# Fitting a nanobody to the helices and strand of a CinA family protein

An arginine on one of the target's helices met the starting nanobody in two ways, pairing its charged tip with acidic side chains while also lying against a phenylalanine. Nearby were a small nonpolar patch and an exposed strand. The target was a CinA family protein from Actinomycetes, possibly a single domain of it.

Target sequence: MTQAAELVAALRQCGLTVAVAESLTGGLLASAFVDVPGASEVFAGGIVAYQTAHKIRQLGVPAEVIERHSVVDARVAVHMALGVRERFGTDIGLSTTGVAGPDAVGDHPVGTVFVGISAHDVTRALPLQLSGSRHAIRIETVDAALSGLVAILGEQI

Starting nanobody sequence: QVQLVESGGGLVQAGGSLRLSCAASGFTFRIEDMHWYRQAPGKEREWVAAIELEEDNTHYADSVKGRFTISRDNAKNTVYLQMNSLKPEDTAVYYCNVFAEDRRGFFYFYWGQGTQVTVSS

Co-folded model of the target and the binder:
Amino acid sequence: MTQAAELVAALRQCGLTVAVAESLTGGLLASAFVDVPGASEVFAGGIVAYQTAHKIRQLGVPAEVIERHSVVDARVAVHMALGVRERFGTDIGLSTTGVAGPDAVGDHPVGTVFVGISAHDVTRALPLQLSGSRHAIRIETVDAALSGLVAILGEQI
Amino acid sequence: QVQLVESGGGLVQAGGSLRLSCAASGFTFRIEDMHWYRQAPGKEREWVAAIELEEDNTHYADSVKGRFTISRDNAKNTVYLQMNSLKPEDTAVYYCNVFAEDRRGFFYFYWGQGTQVTVSS
């Protein structure tokens, strides 16, 4: 059973729904859900918010957060996850943002990634420092987002 | 256990003032920022103000600049929102929010339960 299939099964068992907000993964996270037969019961959809302006406009990330810190920041990831959760009316929001390369973004080296997870009264961001090619970083981010959510579901709601 | 306790809401006439408080306790994490958000009926929650605890840097949404002041008590994990020159459009539930980092480097947002502010014309 794939990690995505395991997650979909767990969400179905708990009666929980999820939406995704993607930057560096560009739709790969959403695709991982859709690859699972029956995903429509739990996976509501998502937004690819690739440009900074669309993190603000579509997901409600405060412009001041990005100005104070950077678009590559844990705060952006948590706001993206919260925003997509609210936009889709789901139980869970899951977000990805970071630097896939080949160039750094500001002071953030290639492989700097944050996965945001919003569930219940808590929204969190998991920092990652990944290595490899642009595509490898994007795939590893998807894997980390899926495992991060599996781990949170295992904490029991 | 983590607790955020908001107080100071109420009913006030336009042009008046209120001071909100948010006391944070039970954190084993390092608190990085404290925030105020608000949500008016039928609208999405919006960010209002923030204070970064390391250097006491403050930030405000354009809609409240010059009227609201966020501050904190250094001896307590307590943040205040002084709201002056209140307008009917400031009517909302005001939420305290904490951004914190644990020892593993994971980041967390925590929310209070909110306090109602009603500004009558």

Residues are numbered sequentially along each chain, not by an antibody scheme. All structures were modelled, and whether a change helped, hurt or preserved binding was decided by computation rather than measurement.

The arginine was the target's R75, and its acidic partners were E32 and D33 in the binder's CDR1. In CDR2, E52 paired with the target's R68. CDR3 ran alongside the target's strand, with backbone hydrogen bonds from binder F107 to target A125 and from binder F109 to target T123. Each trial made one replacement in the best design so far, called the template.

## Trial 1: G105F

The binder's G105, in CDR3, only grazed the target's P127. Replacing it with phenylalanine was predicted to diminish binding. The new ring merely brushed target A125 and P127, while the neighboring binder F106 lost its contact with P127. The added bulk apparently found little to rest on, and the loop may have needed glycine's flexibility.

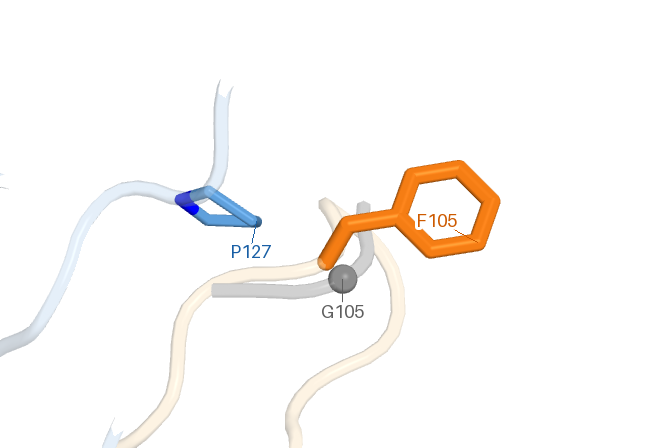
G105F near the target's P127, with the old residue in gray, the new side chain in orange and target residues in blue. Only one of the repeated predictions is pictured each time, with dashes for its possible hydrogen bonds; the discussion ignores those that don't recur across predictions.

## Trial 2: Y110K

Further along CDR3, the binder's Y110 had no consistent partner on the target. With lysine there, predicted affinity increased, and Y110K entered the template. K110 lay against the target's D121 and formed a salt bridge with it. A few nonpolar contacts shifted elsewhere, but the likely gain came from giving an idle position a charge that complemented its surroundings.

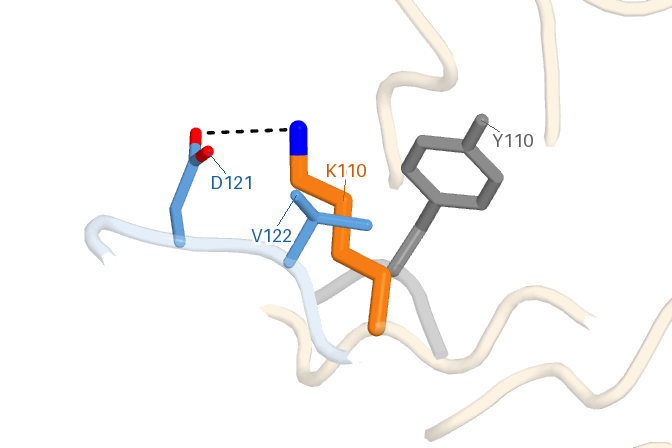
Y110K beside the target's D121 and V122.

## Trial 3: F107L

The binder's F107 rested on target A74, A125 and P127, and its backbone was hydrogen-bonded to A125. Leucine in its place was predicted to be severely damaging. The complex could not be modelled with confidence, so there were no reliable new contacts to inspect. One possibility is that the smaller, branched side chain could not stand in for a flat ring.

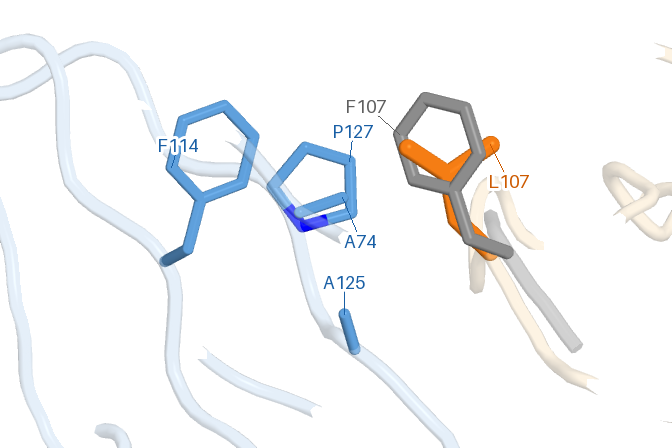
F107L with the target's A74, F114, A125 and P127.

## Trial 4: F107Y

The same phenylalanine, still bridging the target's helix at A74 and strand at A125 and P127, was next replaced with tyrosine. This was predicted to be tolerated, with no clear gain, and the template kept F107. Tyrosine reproduced those contacts and the backbone hydrogen bond. The shared six-membered ring probably did the work, with the hydroxyl adding little.

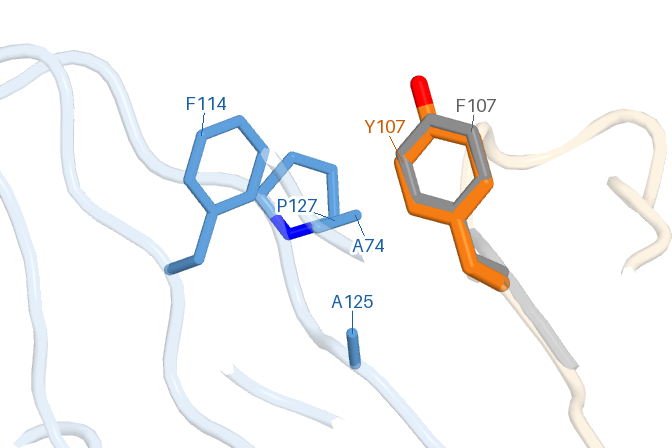
F107Y with the target's A74, F114, A125 and P127.

## Trial 5: Y108S

The binder's Y108 lay against R124 on the target's strand. When it became serine, predicted affinity decreased sharply. S108 made only glancing contact with target T123 and R124, and binder F107 and F109 lost their contacts with A125 and L82, respectively. New contacts elsewhere did not compensate. Serine was probably too small to cover the strand and steady this stretch of CDR3.

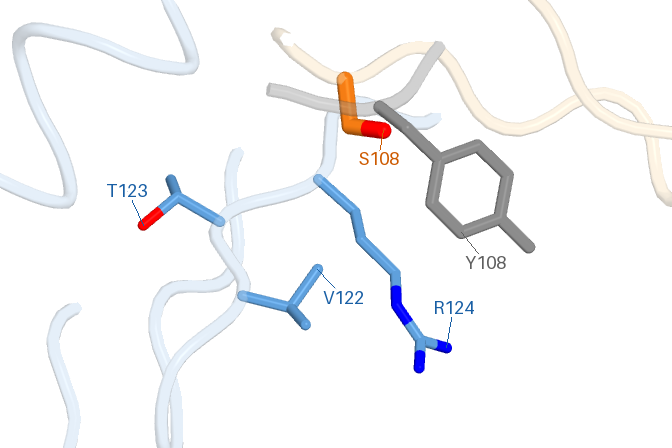
Y108S beside the target's V122, T123 and R124.

## Trial 6: F109Y

The binder's F109 sat on a helical patch formed by target V78, H79 and L82, with its backbone bonded to T123. Adding a hydroxyl to make tyrosine was predicted to diminish binding greatly. Y109 touched R75, V78 and H79 and hydrogen-bonded to H79, but lost both L82 and the backbone bond to T123. Accommodating the polar tip may have pulled the residue off the strand.

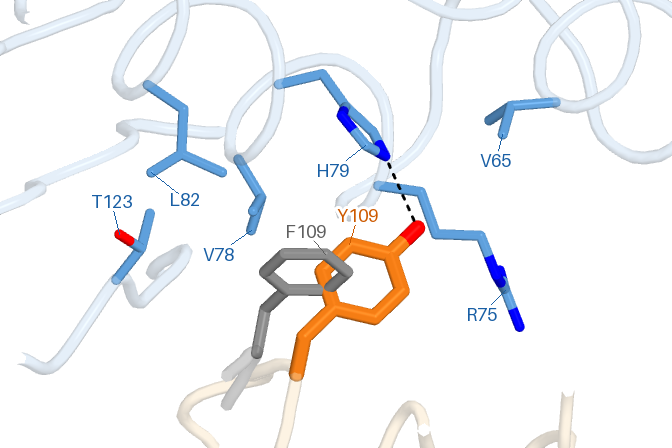
F109Y among the target's V65, R75, V78, H79, L82 and T123.

## Trial 7: F109L

Leucine was then tried in place of the binder's F109, against the same target patch of V78, H79 and L82. Predicted affinity stayed about level, and the template was unchanged. L109 no longer reached L82, but it kept V78, H79 and the backbone bond to T123. This suggested that a nonpolar side chain could serve here without being aromatic.

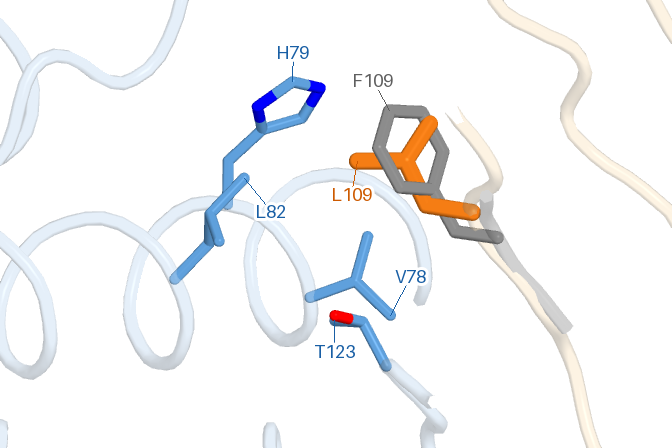
F109L with the target's V78, H79, L82 and T123.

## Trial 8: F109M

Methionine was another nonpolar replacement for the binder's F109 and its contacts with target V78, H79 and L82. It was predicted to be advantageous, and M109 joined K110 in the template. Methionine touched the same residues and kept the backbone bond to T123, so the contacts alone did not explain the gain. Its long, flexible chain may have fitted the patch more comfortably than a rigid ring.

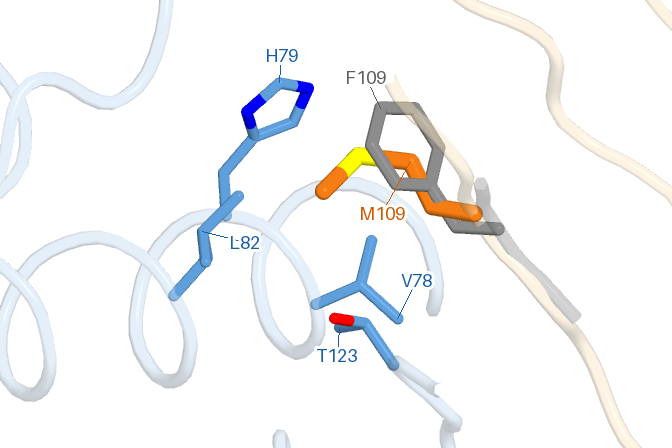
F109M with the target's V78, H79, L82 and T123.

## Trial 9: D33Q

In CDR1, the binder's D33 formed a salt bridge with the target's R75. Glutamine, which is longer and uncharged, caused a large decrease in predicted affinity. Q33 lay against R75 and hydrogen-bonded to both it and target H69. Those neutral bonds were apparently a poor substitute for a negative charge beside the arginine.

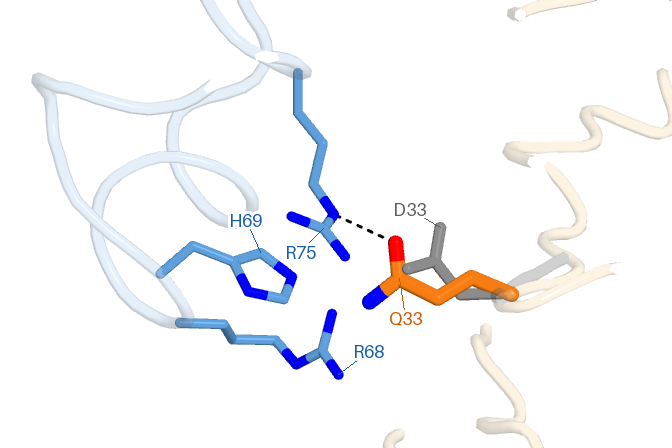
D33Q near the target's R68, H69 and R75.

## Trial 10: F99Y

The binder's F99, near the start of CDR3, leaned on target A74, R75 and V78. A change to tyrosine was predicted to be damaging. Y99 kept R75 and gained contact and a hydrogen bond with H79, but left A74 and V78, while binder F107 lost P127. The hydroxyl seemed to draw the ring toward a polar partner at the expense of its nonpolar seat.

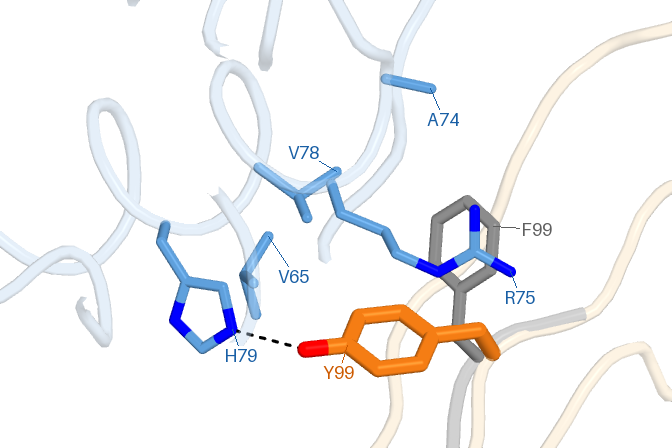
F99Y among the target's V65, A74, R75, V78 and H79.

## Trial 11: M109N

The template's M109, nestled against target V78, H79 and L82, was replaced with asparagine. Predicted affinity decreased steeply. N109 touched V78 and T123 and retained the backbone bond, but lost H79 and L82. Strand pairing alone was evidently not enough, and a short polar amide probably made a poor cover for this largely nonpolar patch.

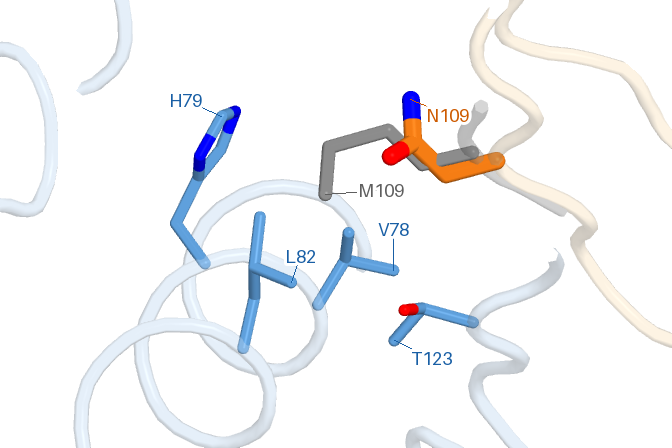
M109N with the target's V78, H79, L82 and T123.

## Trial 12: F99L

Leucine took the place of the binder's F99, whose ring touched target A74, R75 and V78. The replacement was predicted to diminish binding substantially. L99 held on to R75 alone, and binder M109 lost its contact with L82. Being nonpolar did not seem sufficient here, as leucine probably lacked the breadth to span this face of the helix.

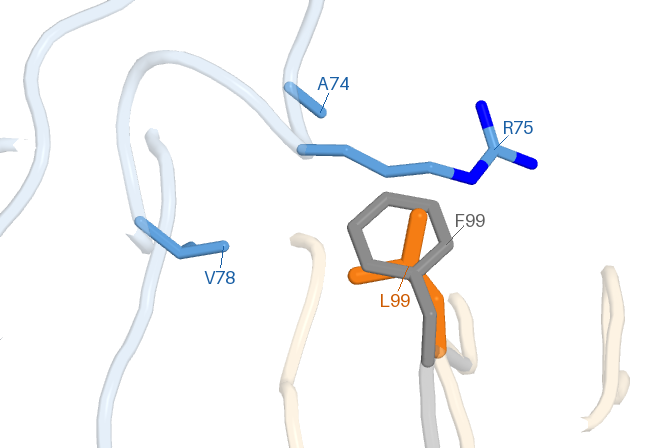
F99L against the target's A74, R75 and V78.

## Trial 13: F107L

F107L was revisited in the template that now carried M109, where binder F107 still touched target A74, A125 and P127. It was again predicted to be highly damaging. This time the model showed L107 keeping its backbone bond to A125 but resting on A74 and R75, away from the side chains of A125 and P127. Leucine apparently could not bridge helix and strand as the ring had.

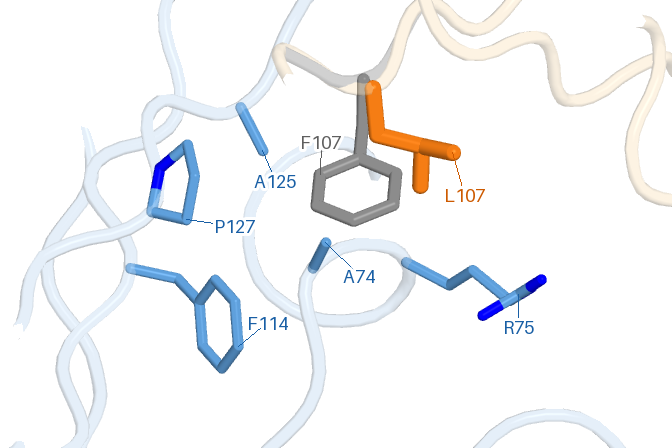
F107L among the target's A74, R75, F114, A125 and P127.

## Trial 14: D33E

The binder's D33, salt-bridged to target R75, was lengthened to glutamate. This was predicted to boost binding, and E33 was carried into the template. It kept the R75 salt bridge, added one with R68 and hydrogen-bonded to H69. Elsewhere, binder R45 paired with target E86. Since the similarly long glutamine had fared poorly, the benefit likely came from reach and negative charge together.

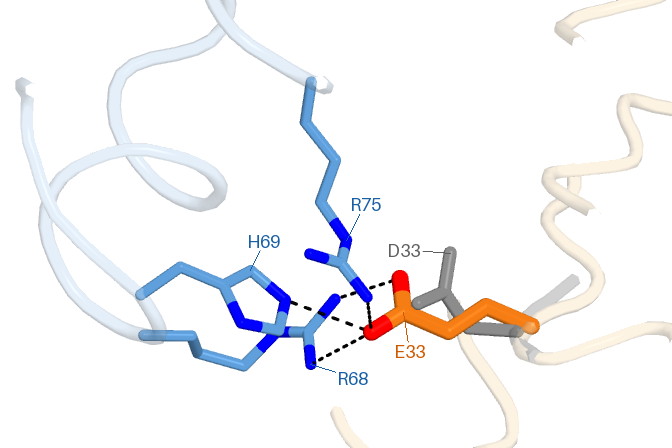
D33E near the target's R68, H69 and R75.

## Trial 15: F99Y

With E33 in place, the binder's F99 touched target A74 and R75, and tyrosine was tried there again. Predicted affinity decreased, as it had before. Y99 once more traded A74 for a hydrogen bond to H79, and binder F107 lost P127. The salt bridges from binder E32 to R75 and from binder R45 to E86 also disappeared. The repeated pattern suggested that the hydroxyl shifted the ring and unsettled its neighbors.

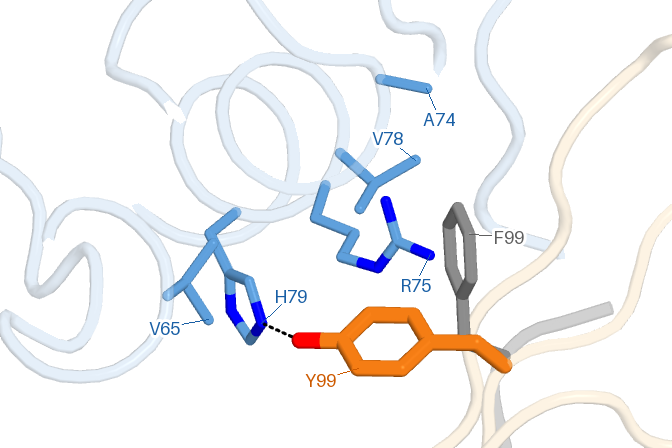
F99Y with the target's V65, A74, R75, V78 and H79.

## Trial 16: Y108I

The binder's Y108, now lying across target V122 and R124, was replaced with isoleucine. The change was predicted to be neutral, so tyrosine stayed. I108 kept both partners, and binder M109 gained contact with T123. Together with the serine result, this implied that the position needed enough nonpolar bulk to cover the strand, but not necessarily a ring.

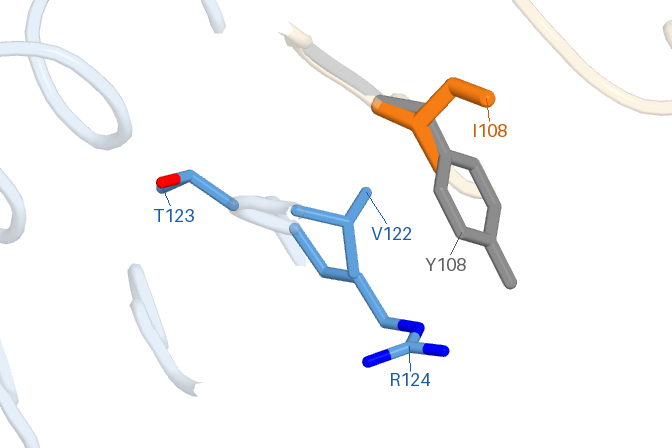
Y108I beside the target's V122, T123 and R124.

## Trial 17: F107W

Tryptophan put a larger ring system where the binder's F107 met target A74, A125 and P127. Predicted affinity decreased dramatically. W107 kept A74, P127 and the backbone bond, but no longer rested against A125, and the binder's E32 and R45 lost their salt bridges. The indole was probably too large for a space that suited phenylalanine and tyrosine.

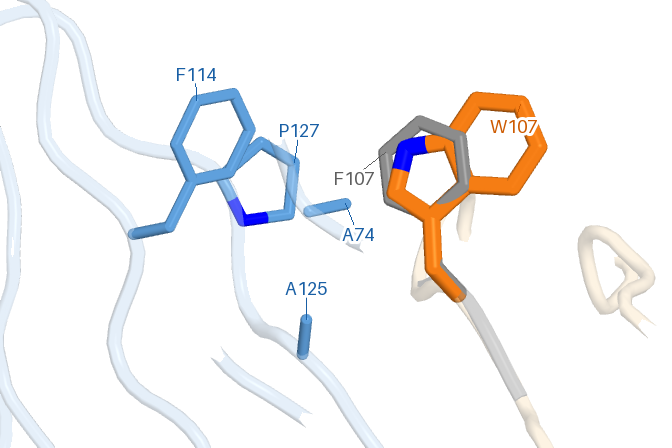
F107W with the target's A74, F114, A125 and P127.

## Trial 18: E52L

In CDR2, the binder's E52 formed a salt bridge with the target's R68. Leucine there was predicted to be very damaging. L52 scarcely reached R68, and binder E33 lost its own salt bridge to that arginine. E52 may therefore have both attracted R68 and held it within reach of E33, which a nonpolar side chain could not do.

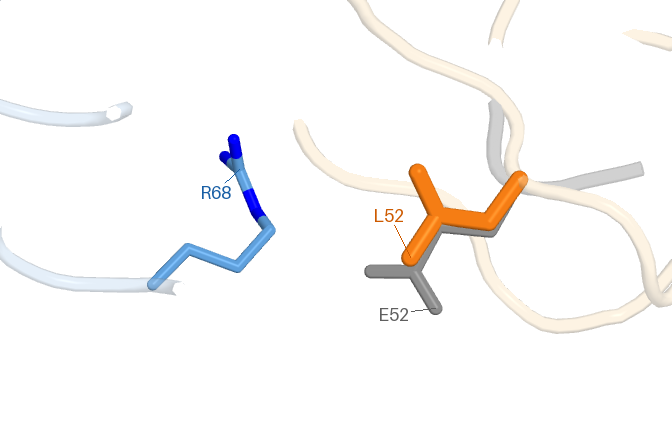
E52L beside the target's R68.

## The resulting design

The best design overall was the template from trial 14, carrying D33E, F109M and Y110K. Its predicted affinity was far higher than that of the starting nanobody, and its interface was modelled with confidence.

Final nanobody sequence: QVQLVESGGGLVQAGGSLRLSCAASGFTFRIEEMHWYRQAPGKEREWVAAIELEEDNTHYADSVKGRFTISRDNAKNTVYLQMNSLKPEDTAVYYCNVFAEDRRGFFYMKWGQGTQVTVSS

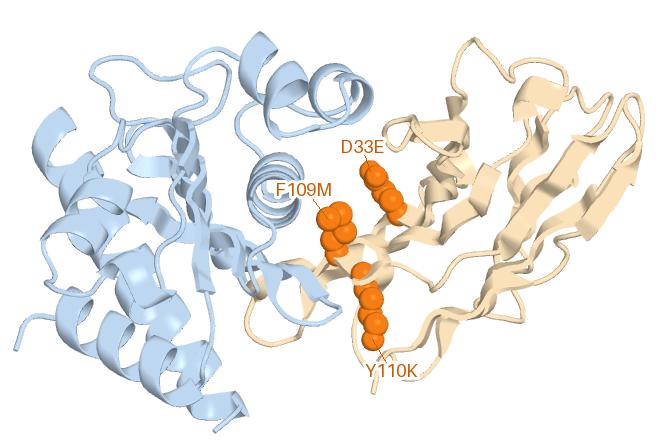
The whole final complex, with the target in pale blue, the binder in pale orange and the side chains that differ from the start as orange spheres.

## What this target wants from a binder

The predictions favored acidic side chains facing the target's R68 and R75, with glutamate at binder positions 33 and 52. At the target's D121, they favored a complementary lysine at binder position 110.

They also favored a CDR3 paired with the target's strand through backbone bonds at T123 and A125, with side chains matched to each patch. Binder position 107 did best with phenylalanine or tyrosine between A74 and P127. Position 108 accepted tyrosine or isoleucine over V122 and R124. Position 109 needed a nonpolar side chain, preferably methionine, against V78, H79 and L82, and position 99 preferred phenylalanine against A74 and R75.

The predictions argued against removing the charge at binder position 33 or 52, putting small polar residues at 108 or 109, and using leucine at 99 or 107. Tryptophan at 107 and phenylalanine in place of G105 were also disfavored. So was tyrosine at 99 or 109, where a new hydrogen bond to the target's H79 came with lost nonpolar contacts and weaker predicted binding.